Biochemist: The target is an HTH hxlR-type domain-containing protein from unclassified Theionarchaea, with this sequence: MKIQEAFFKMLGSKAAVRILQYLGTEKRVKYRDLQQFVNTHTLNVRIKDLLNHGLIEHHLTREETRREWYELTEKGKKVVELLDKLIETVEY

The starting binder is an antibody Fv: VH: QVQLVQSGAEVKKPGASVKVSCKASGYTFTGFYINWVRQAPGQGLEWMGDIEPENGETQYDKKFQGRVTMTRDTSISTAYMELSRLRSDDTAVYYCARALVFGYLKLGAAVWGQGTTVTVSS VL: DIQMTQSPSFLSASVGDRVTITCRASQGIINDLAWYQQKPEKAPKRLIYAAARLSSGVPSRFSGSGSGTEFTLTISSLQPEDFATYYCQQTYGVTSTFGQGTKLEIK

Structure prediction before any mutation:
Amino acid sequence: MKIQEAFFKMLGSKAAVRILQYLGTEKRVKYRDLQQFVNTHTLNVRIKDLLNHGLIEHHLTREETRREWYELTEKGKKVVELLDKLIETVEY
Amino acid sequence: QVQLVQSGAEVKKPGASVKVSCKASGYTFTGFYINWVRQAPGQGLEWMGDIEPENGETQYDKKFQGRVTMTRDTSISTAYMELSRLRSDDTAVYYCARALVFGYLKLGAAVWGQGTTVTVSS
Amino acid sequence: DIQMTQSPSFLSASVGDRVTITCRASQGIINDLAWYQQKPEKAPKRLIYAAARLSSGVPSRFSGSGSGTEFTLTISSLQPEDFATYYCQQTYGVTSTFGQGTKLEIK
């Protein structure tokens, strides 16, 4: 599979765009918040794909309490902006 | 320029049927869903149903099931909505609207027809 | 069927005011919600899709938020051209439904 085909196939997969757009709206997003979009198995695959493509990053702190969340990377933010533009272009 | 142009105003008697047309231009007709939405005088928007033009598959609001038929003719890029057994409370403006599904997301309708007034009176 | 309830039904505000309109779904719809503006004798215009994404050409004073069952449309600084009726629409189900509408009067 060509690299460019893998990226587009990942982006067109269930919940991928929805997760990216949600992170674009909410800065810090917990795993539990993403469970509203898709079942656990699919969510784990999507998170792995988004991490591997450098669109999101995982944050973990273990001070007094364990805190975990996801954020868009700079690349992820640009992809969300381009997705907005792509939707605009297709609809008009 | 993407455009949806609807057929003209209709006056009908109770018990009759009406068929409203919606001609699409400026895009590939089979690539987008067509929704039908009506609005009675002084009232809100009411979703009636939609059609996938490629295969003709439809979904209807249960309020209209049994009375509404949505069809299309892809050779002339035109969608149709037919409502039968008309009653006075079917008096409304009927809109067609084009909707995109993007990455499993249903986005609602960005492009609307001008509306067709249907008056049902005795 | 998924019922959509808007509040308030009527709202009066002055130019420059911050206006908030809410929409409640009878069941969870994730973020599959659109907002529309409709002026008298005109077709509706989509303002927001996916609960929070601005449609092309919509001024940035419009914003949407919410997920699940509760959603809001906010106009940060009301302009004279914002006099209209506003509708939410759930796009989650196999069939769709609109809220009953909110008429915004400017004064």
């Amino acid at each position: 599979m060509k690299i460019q085909e893998a990226f587009f196939k990942m982006l067109g997969s269930k919940a991928a765009v929805r997760i990216l757009q949600y992170l674009g709206t909410e800065k810090r997003v917990k795993y539990r918040d993403l469970q509203q979009f898709v079942n656990t198995h699919t969510l784990n695959v999507r998170i792995k794909d988004l991490l591997n493509h450098g669109l999101i990053e995982h944050h973990l702190t273990r001070e007094e309490t364990r805190r975990e969340w996801y954020e868009l990377t700079e690349k992820g933010k640009k992809v969300v902006e381009l997705l907005d533009k792509l939707i605009e272009t297709v609809e008009y | 320029q993407v455009q949806l142009v609807q057929s003209g105003a209709e006056v009908k008697k109770p018990g009759a049927s009406v068929k409203v047309s919606c001609k699409a231009s400026g895009y590939t007709f089979t690539g987008f869903y067509i929704n039908w939405v009506r609005q009675a005088p002084g009232q809100g928007l009411e979703w009636m149903g939609d059609i996938e033009p490629e295969n003709g598959e439809t979904q209807y609001d249960k309020k209209f099931q049994g009375r509404v038929t949505m069809t299309r003719d892809t050779s002339i890029s035109t969608a149709y909505m037919e409502l039968s057994r008309l009653r006075s409370d079917d008096t409304a403006v009927y809109y067609c609207a084009r909707a995109l599904v993007f990455g499993y997301l249903k986005l609602g309708a960005a492009v609307w027809g001008q509306g067709t007034t249907v008056t049902v009176s005795s | 069927d998924i019922q959509m309830t808007q509040s308030p039904s009527f709202l009066s505000a002055s130019v420059g005011d911050r206006v908030t309109i809410t929409c409640r779904a009878s069941q969870g719809i994730i973020n599959d919600l659109a907002w529309y503006q409709q002026k008298p004798e005109k077709a509706p215009k989509r303002l927001i899709y996916a609960a929070a994404r601005l449609s092309s050409g919509v001024p940035s004073r419009f914003s949407g938020s919410g997920s699940g069952t509760e959603f809001t449309l906010t106009i940060s600084s009301l302009q004279p051209e914002d006099f209209a009726t506003y509708y939410c629409q759930q796009t989650y189900g196999v069939t769709s439904t609109f809220g009953q509408g909110t008429k915004l009067e400017i004064k």

Where do they meet?

Structural biologist: At a mostly helical surface of the target. Leu83, Leu86, Ile87 and Val90 form a hydrophobic patch beside the acidic Asp84, Glu88 and Glu91, while another helix presents Val17, Arg18 and Gln21. The antibody engages this site mainly through heavy CDR3 and the region around light CDR1 and CDR2. Numbering is sequential along each chain. All the structures and binding outcomes here are computed, not measured.

Biochemist: The starting design is our template until something betters it. True or false: light Asn31→Asp changes predicted binding very little.

Structural biologist: False; predicted binding deteriorates. Light Asn31, in CDR1, hydrogen-bonds to target Arg18. Aspartate looks like a natural partner for arginine, but neighbouring light Asp32 already forms a salt bridge to it, so another acid may have little to offer in this setting. The variant cannot be placed reliably on the target, which leaves the cause uncertain.

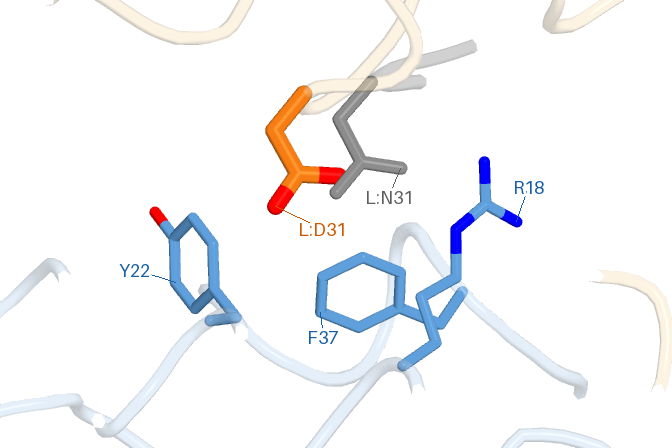
Light Asn31→Asp, with the old side chain in gray, the new one in orange, and target Arg18, Tyr22 and Phe37 in blue. Here and below, any dashes link polar atoms that lie close in one sampled model; the description keeps to bonds found in a majority of the models.

Biochemist: Is light Asn31→Asp/Tyr49→Asp expected to enhance or reduce affinity?

Structural biologist: It is expected to reduce it. Besides altering the partner of target Arg18, this removes a framework ring, light Tyr49, that rests against target Ile87. A carboxylate would plausibly be unwelcome beside that hydrophobic residue and near target Asp84. However, no dependable bound structure emerges, and the replacement at light 31 is unfavorable alone, so I cannot assign a separate cost to light Asp49.

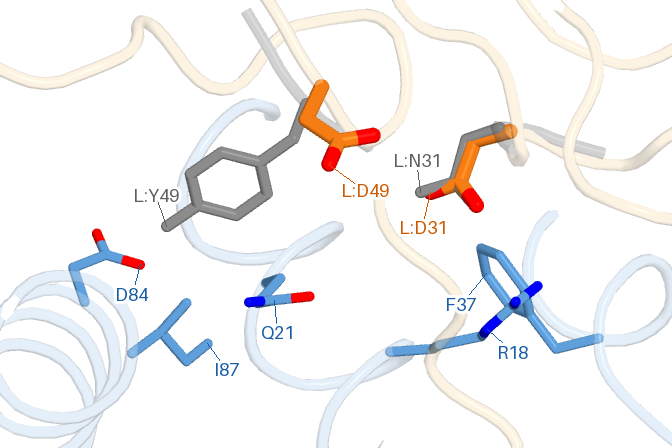
Light Asn31→Asp/Tyr49→Asp, with target Arg18, Gln21, Phe37, Asp84 and Ile87.

Biochemist: How does light Arg53→Ile compare with the template in predicted affinity?

Structural biologist: It falls short. Light Arg53, in CDR2, lies against target Gln21 and forms a salt bridge with target Asp84. Isoleucine is shorter, branched and uncharged, so it cannot supply that pairing. Losing it is a reasonable explanation, although the variant's modelled position is too uncertain to show what happens instead.

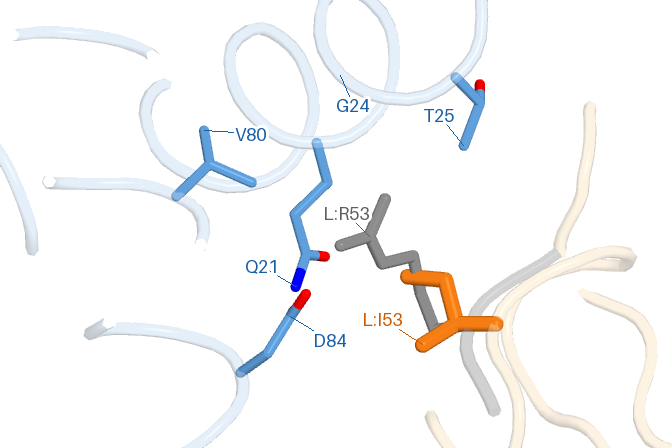
Light Arg53→Ile, with target Gln21, Thr25 and Asp84 among the surrounding residues.

Biochemist: True or false: heavy Leu107→Gly is predicted to outperform the template.

Structural biologist: False, it is predicted to underperform. Heavy Leu107, in CDR3, covers target Ile87. Glycine removes the hydrophobic side chain and gives the backbone more freedom, and either effect could matter. Without a trustworthy model of this complex I cannot separate them. The starting design remains the template.

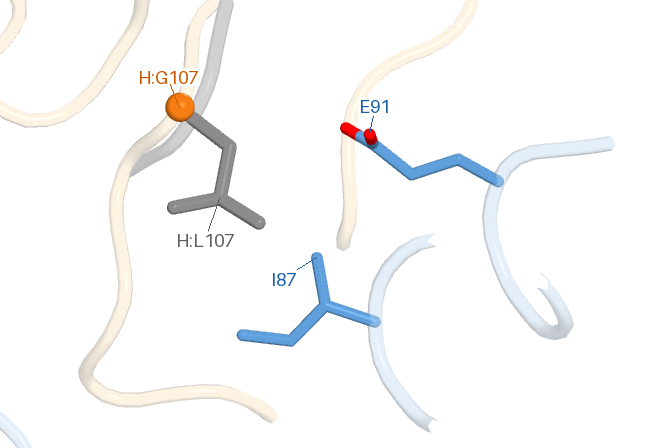
Heavy Leu107→Gly, with target Ile87 and Glu91.

Biochemist: Can heavy Gly103→Phe be regarded as beneficial for engaging the target?

Structural biologist: Yes, and the predicted gain is large. The glycine in this CDR3 position makes no persistent contact, whereas phenylalanine settles against target Gly12 and Val17. A target glycine leaves room for a ring to approach the backbone, and valine offers a nonpolar surface. The gain probably comes from burying an area the loop otherwise leaves poorly covered. This variant becomes the template.

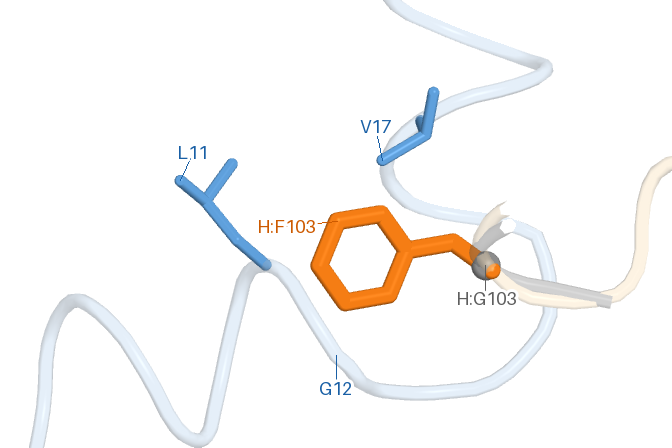
Heavy Gly103→Phe, with target Leu11, Gly12 and Val17.

Biochemist: If we introduce heavy Phe102→Tyr, should we expect the binder to improve?

Structural biologist: No, expect a decline. Heavy Phe102 nestles among target Leu83, Leu86 and Ile87. Tyrosine keeps the Ile87 contact and hydrogen-bonds to the Leu83 backbone, but gives up the packing against the leucines. Elsewhere, light Ser67 gains a hydrogen bond to target Gln36, and heavy Tyr104 loses touch with target Ser13. I infer that accommodating a hydroxyl in this hydrophobic patch costs more than the new hydrogen bonds return.

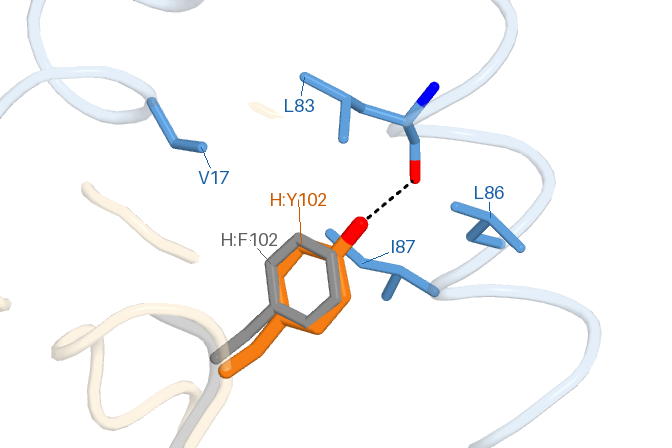
Heavy Phe102→Tyr, with target Val17, Leu83, Leu86 and Ile87.

Biochemist: True or false: light Asn31→Pro makes very little difference to predicted binding.

Structural biologist: True. The hydrogen bond from light 31 to target Arg18 disappears, and the proline ring leans on target Phe37 instead. Heavy Tyr104 gains a backbone hydrogen bond to target Arg18, while heavy Arg98 stops packing against target Glu91. These exchanges may roughly cancel. Asparagine appears dispensable here, but with no advantage to proline, the template keeps it.

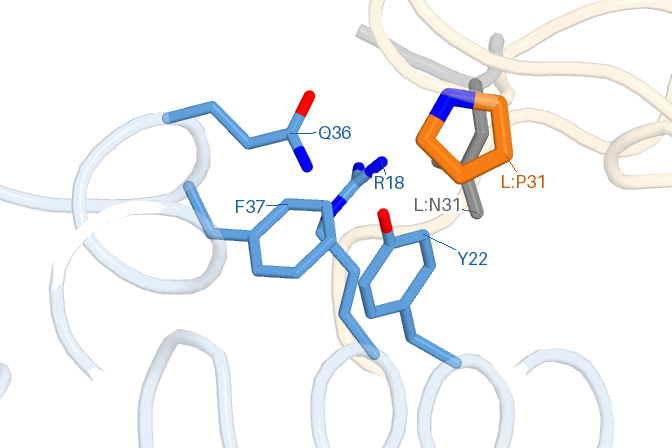
Light Asn31→Pro, with target Arg18, Tyr22, Gln36 and Phe37.

Biochemist: Is heavy Tyr104→Asp/light Asn31→Asp expected to raise or lower affinity?

Structural biologist: It is expected to do neither. Heavy Tyr104 lies along the target loop at Ser13 and Lys14. Aspartate trades that packing for a hydrogen bond to the backbone of target Ala15, plus a backbone hydrogen bond and a salt bridge with target Arg18. Light Asp31 also pairs with Arg18, in place of asparagine's hydrogen bond, and touches target Phe37. Light Ser67 gains a hydrogen bond to target Gln36.

Charged groups must shed water to pair up, which may explain why these additions bring no net benefit. Light Asp31 is evidently tolerated in this context, though the template has also changed since it appeared alone. Neither replacement is carried forward.

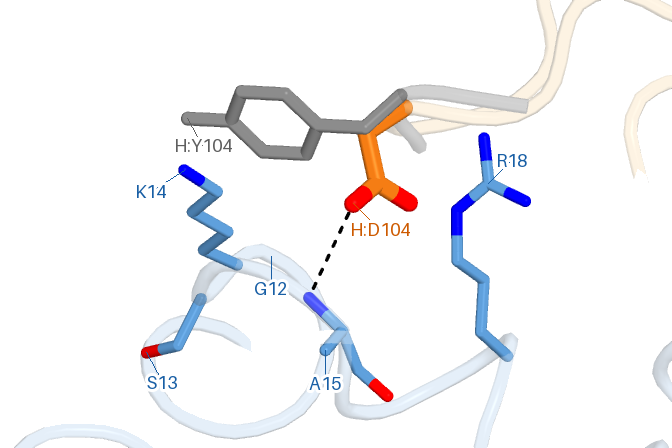
Heavy Tyr104→Asp, with target Gly12, Ser13, Lys14, Ala15 and Arg18.

Biochemist: Where does heavy Ala99→Ser/light Val94→Asp stand against the template in predicted affinity?

Structural biologist: It outperforms the template and takes its place. Each position lies in its chain's CDR3, and neither holds a lasting contact with the target before or after, so the contacts do not explain the gain. The more polar side chains might influence loop shape or solvation. Because they arrive together, neither can take the credit alone.

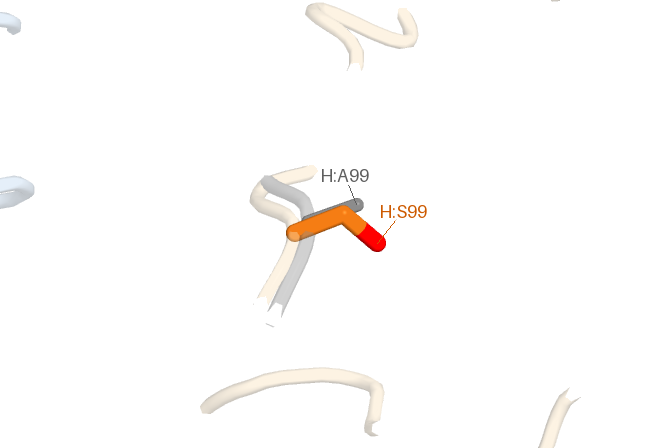
Heavy Ala99→Ser, with no target residue close enough to be drawn.

Biochemist: True or false: light Tyr49→Ala would bind better than this template.

Structural biologist: False, the two are predicted to tie. Alanine no longer reaches target Ile87, but light Arg53 now lies against that residue and hydrogen-bonds to the backbone of target Asp84, giving up its contacts with target Gln21 and Thr25. Heavy Leu105 picks up target Val17, and heavy Ala110 loses target Glu91. Neighbours seem able to compensate for the missing ring. The template retains tyrosine.

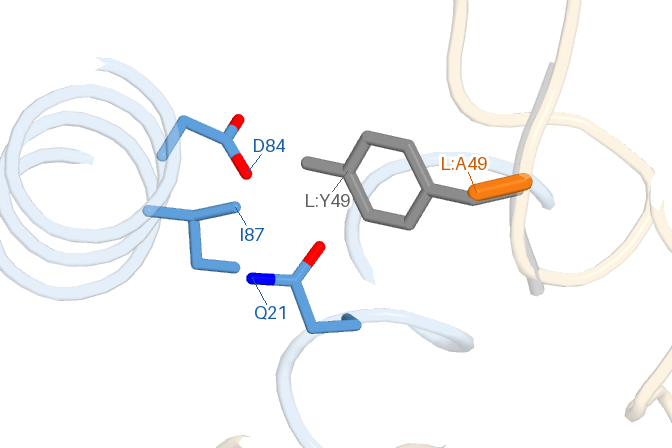
Light Tyr49→Ala, with target Gln21, Asp84 and Ile87.

Biochemist: Does heavy Pro53→Ala count as beneficial for binding?

Structural biologist: Yes, it is predicted to be beneficial. Neither residue at this CDR2 position engages the target consistently. The new contacts appear elsewhere: heavy Val111 meets target Tyr92, and light Asn31 meets target Phe37. Releasing proline's backbone constraint may let the antibody seat itself a little differently, though that indirect link is only an inference. The alanine joins the template.

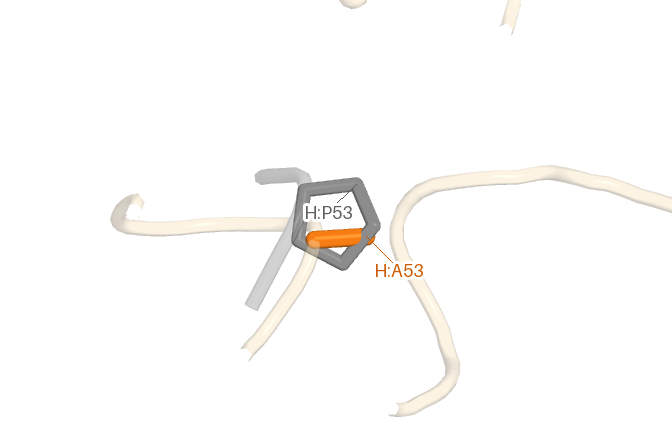
Heavy Pro53→Ala, with no target residue near enough to appear.

Biochemist: With heavy Leu100→Ile/Ala110→Ser, should we expect an improvement?

Structural biologist: No, expect no meaningful change. Both positions are in CDR3. Heavy 100 sits against target Val90 and Glu91 as either leucine or isoleucine, and heavy 110 against target Glu91 and Tyr92 as either alanine or serine. Similar sizes apparently preserve the fit, and the added hydroxyl finds no hydrogen-bond partner on the target. The template stays as it is.

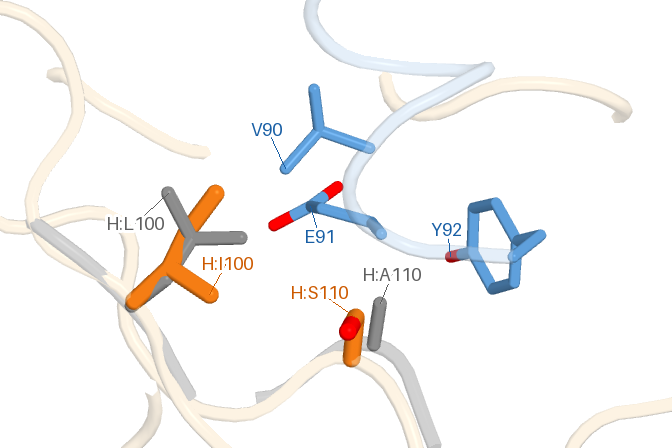
Heavy Leu100→Ile/Ala110→Ser, with target Val90, Glu91 and Tyr92.

Biochemist: True or false: light Arg53→Lys leaves predicted binding almost unchanged.

Structural biologist: False; predicted binding weakens. In this template, the arginine touches target Gln21, hydrogen-bonds to Thr25 and forms a salt bridge with Asp84. Lysine keeps the salt bridge, lies against Asp84 and hydrogen-bonds to Gln21, but misses Thr25. Also lost are the backbone hydrogen bond between heavy Tyr104 and target Arg18, and the contacts of heavy Val111 with target Tyr92 and light Asn31 with target Phe37. Taken with the isoleucine variant, this suggests that arginine's reach and broad guanidinium group matter beyond charge alone.

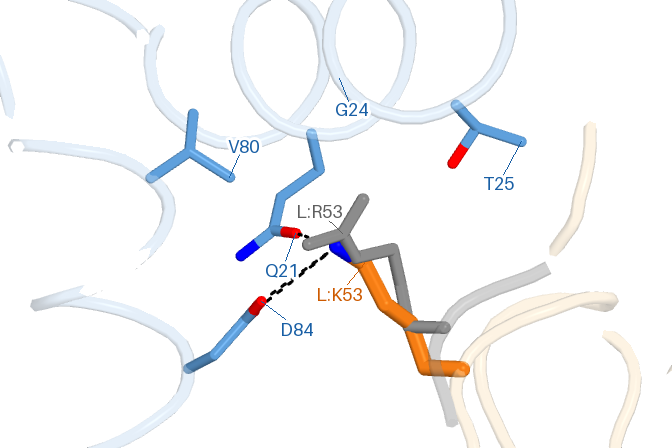
Light Arg53→Lys, with target Gln21, Gly24, Thr25, Val80 and Asp84.

Biochemist: Is heavy Phe103→Gly/light Asp94→Val expected to strengthen or weaken binding?

Structural biologist: It is expected to weaken it greatly. Both replacements restore starting residues. Heavy Phe103 now rests on target Leu11 and Val17, and glycine leaves those contacts unmade. Heavy Val111 also loses target Tyr92. Light 94 has no stable target partner in either form. The ring's large effect when introduced alone makes its removal the likely main cause, although light 94 may contribute. The template keeps heavy Phe103 and light Asp94.

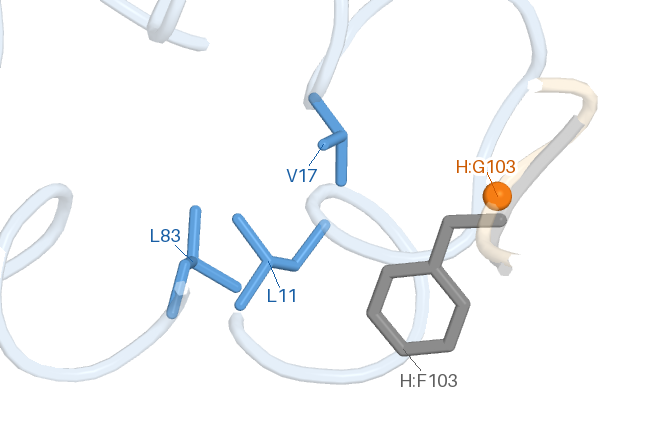
Heavy Phe103→Gly, with target Leu11, Val17 and Leu83.

Biochemist: How does the modelled affinity of heavy Tyr104→Gly compare with the template's?

Structural biologist: It is lower. Tyrosine lies over target Ser13 and Lys14 and makes a backbone hydrogen bond to target Arg18, whereas glycine only grazes Arg18. Heavy Phe102 trades target Leu86 for Val17, and light Ile30 trades target Arg18 for Tyr22 and Gln36. Since aspartate at heavy 104 is tolerated in the earlier paired variant, the position may need a side chain that engages the target and steadies the loop, without strictly requiring a ring.

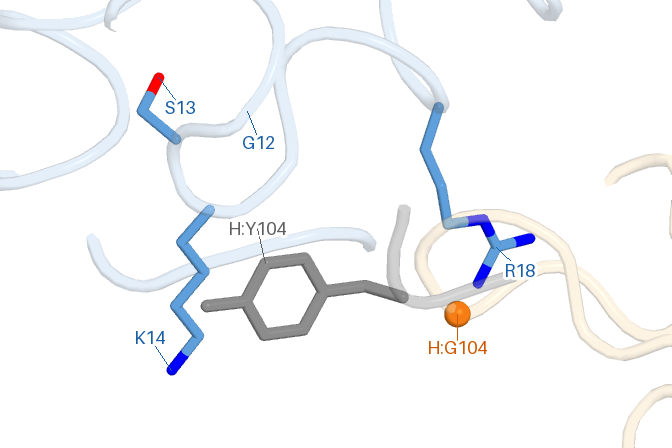
Heavy Tyr104→Gly, with target Gly12, Ser13, Lys14 and Arg18.

Biochemist: True or false: heavy Leu107→Lys would outperform the template.

Structural biologist: False, it is predicted to underperform by a wide margin. Lysine preserves leucine's contact with target Ile87 and adds a salt bridge to target Glu91. Light Ile30 reaches target Gln36, and light Arg53 hydrogen-bonds to the backbone of target Gln21. However, heavy Phe102 loses target Leu83, and target Arg18 loses both its backbone hydrogen bond with heavy Tyr104 and its packing with light Ile30. A charge beside the hydrophobic patch probably disturbs the wider fit, and target Glu91 already has a partner in light Arg46. Leucine stays.

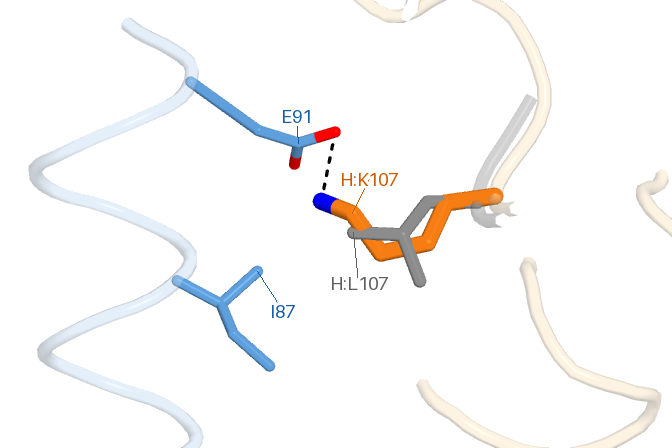
Heavy Leu107→Lys, with target Ile87 and Glu91.

Biochemist: Which design ranks best overall?

Structural biologist: The one carrying heavy Pro53→Ala/Ala99→Ser/Gly103→Phe and light Val94→Asp. Its predicted binding is far better than the starting design's, with moderate confidence in the modelled interface. Its sequence is: VH: QVQLVQSGAEVKKPGASVKVSCKASGYTFTGFYINWVRQAPGQGLEWMGDIEAENGETQYDKKFQGRVTMTRDTSISTAYMELSRLRSDDTAVYYCARSLVFFYLKLGAAVWGQGTTVTVSS VL: DIQMTQSPSFLSASVGDRVTITCRASQGIINDLAWYQQKPEKAPKRLIYAAARLSSGVPSRFSGSGSGTEFTLTISSLQPEDFATYYCQQTYGDTSTFGQGTKLEIK

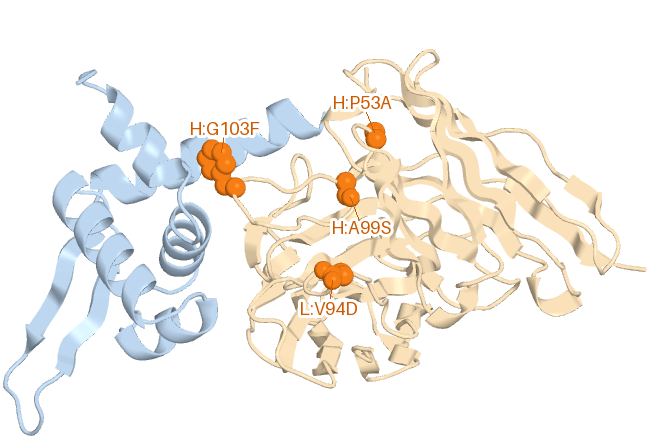
The whole final complex, with the target in pale blue, the binder in pale orange, and side chains that differ from the start as orange spheres.

Biochemist: What does this target want from a binder?

Structural biologist: The predictions favor a hydrophobic heavy CDR3: Phe102 against target Leu83, Leu86 and Ile87, Phe103 against target Leu11 and Val17, and Leu107 against target Ile87. They also favor a side chain at heavy 104 that engages the target between Ser13 and Arg18. Near target Val90 to Tyr92, an aliphatic residue at heavy 100 and a small one at heavy 110 suffice.

Around that core, light Arg53 is preferred for target Gln21, Thr25 and Asp84. Light Asp32 pairs with target Arg18 and light Arg46 with target Glu91, though no variant tests either. Light 31 accepts proline, and light 49 accepts alanine. Away from the contacts, the predictions favor heavy Ala53 and the combination of heavy Ser99 with light Asp94.

They disfavor glycine at heavy 103, 104 or 107, a hydroxyl on the ring at heavy 102, lysine at heavy 107, isoleucine or lysine at light 53, and aspartate introduced alone at light 31. Above all, they favor preserving the hydrophobic fit over adding hydrogen bonds or salt bridges at its expense.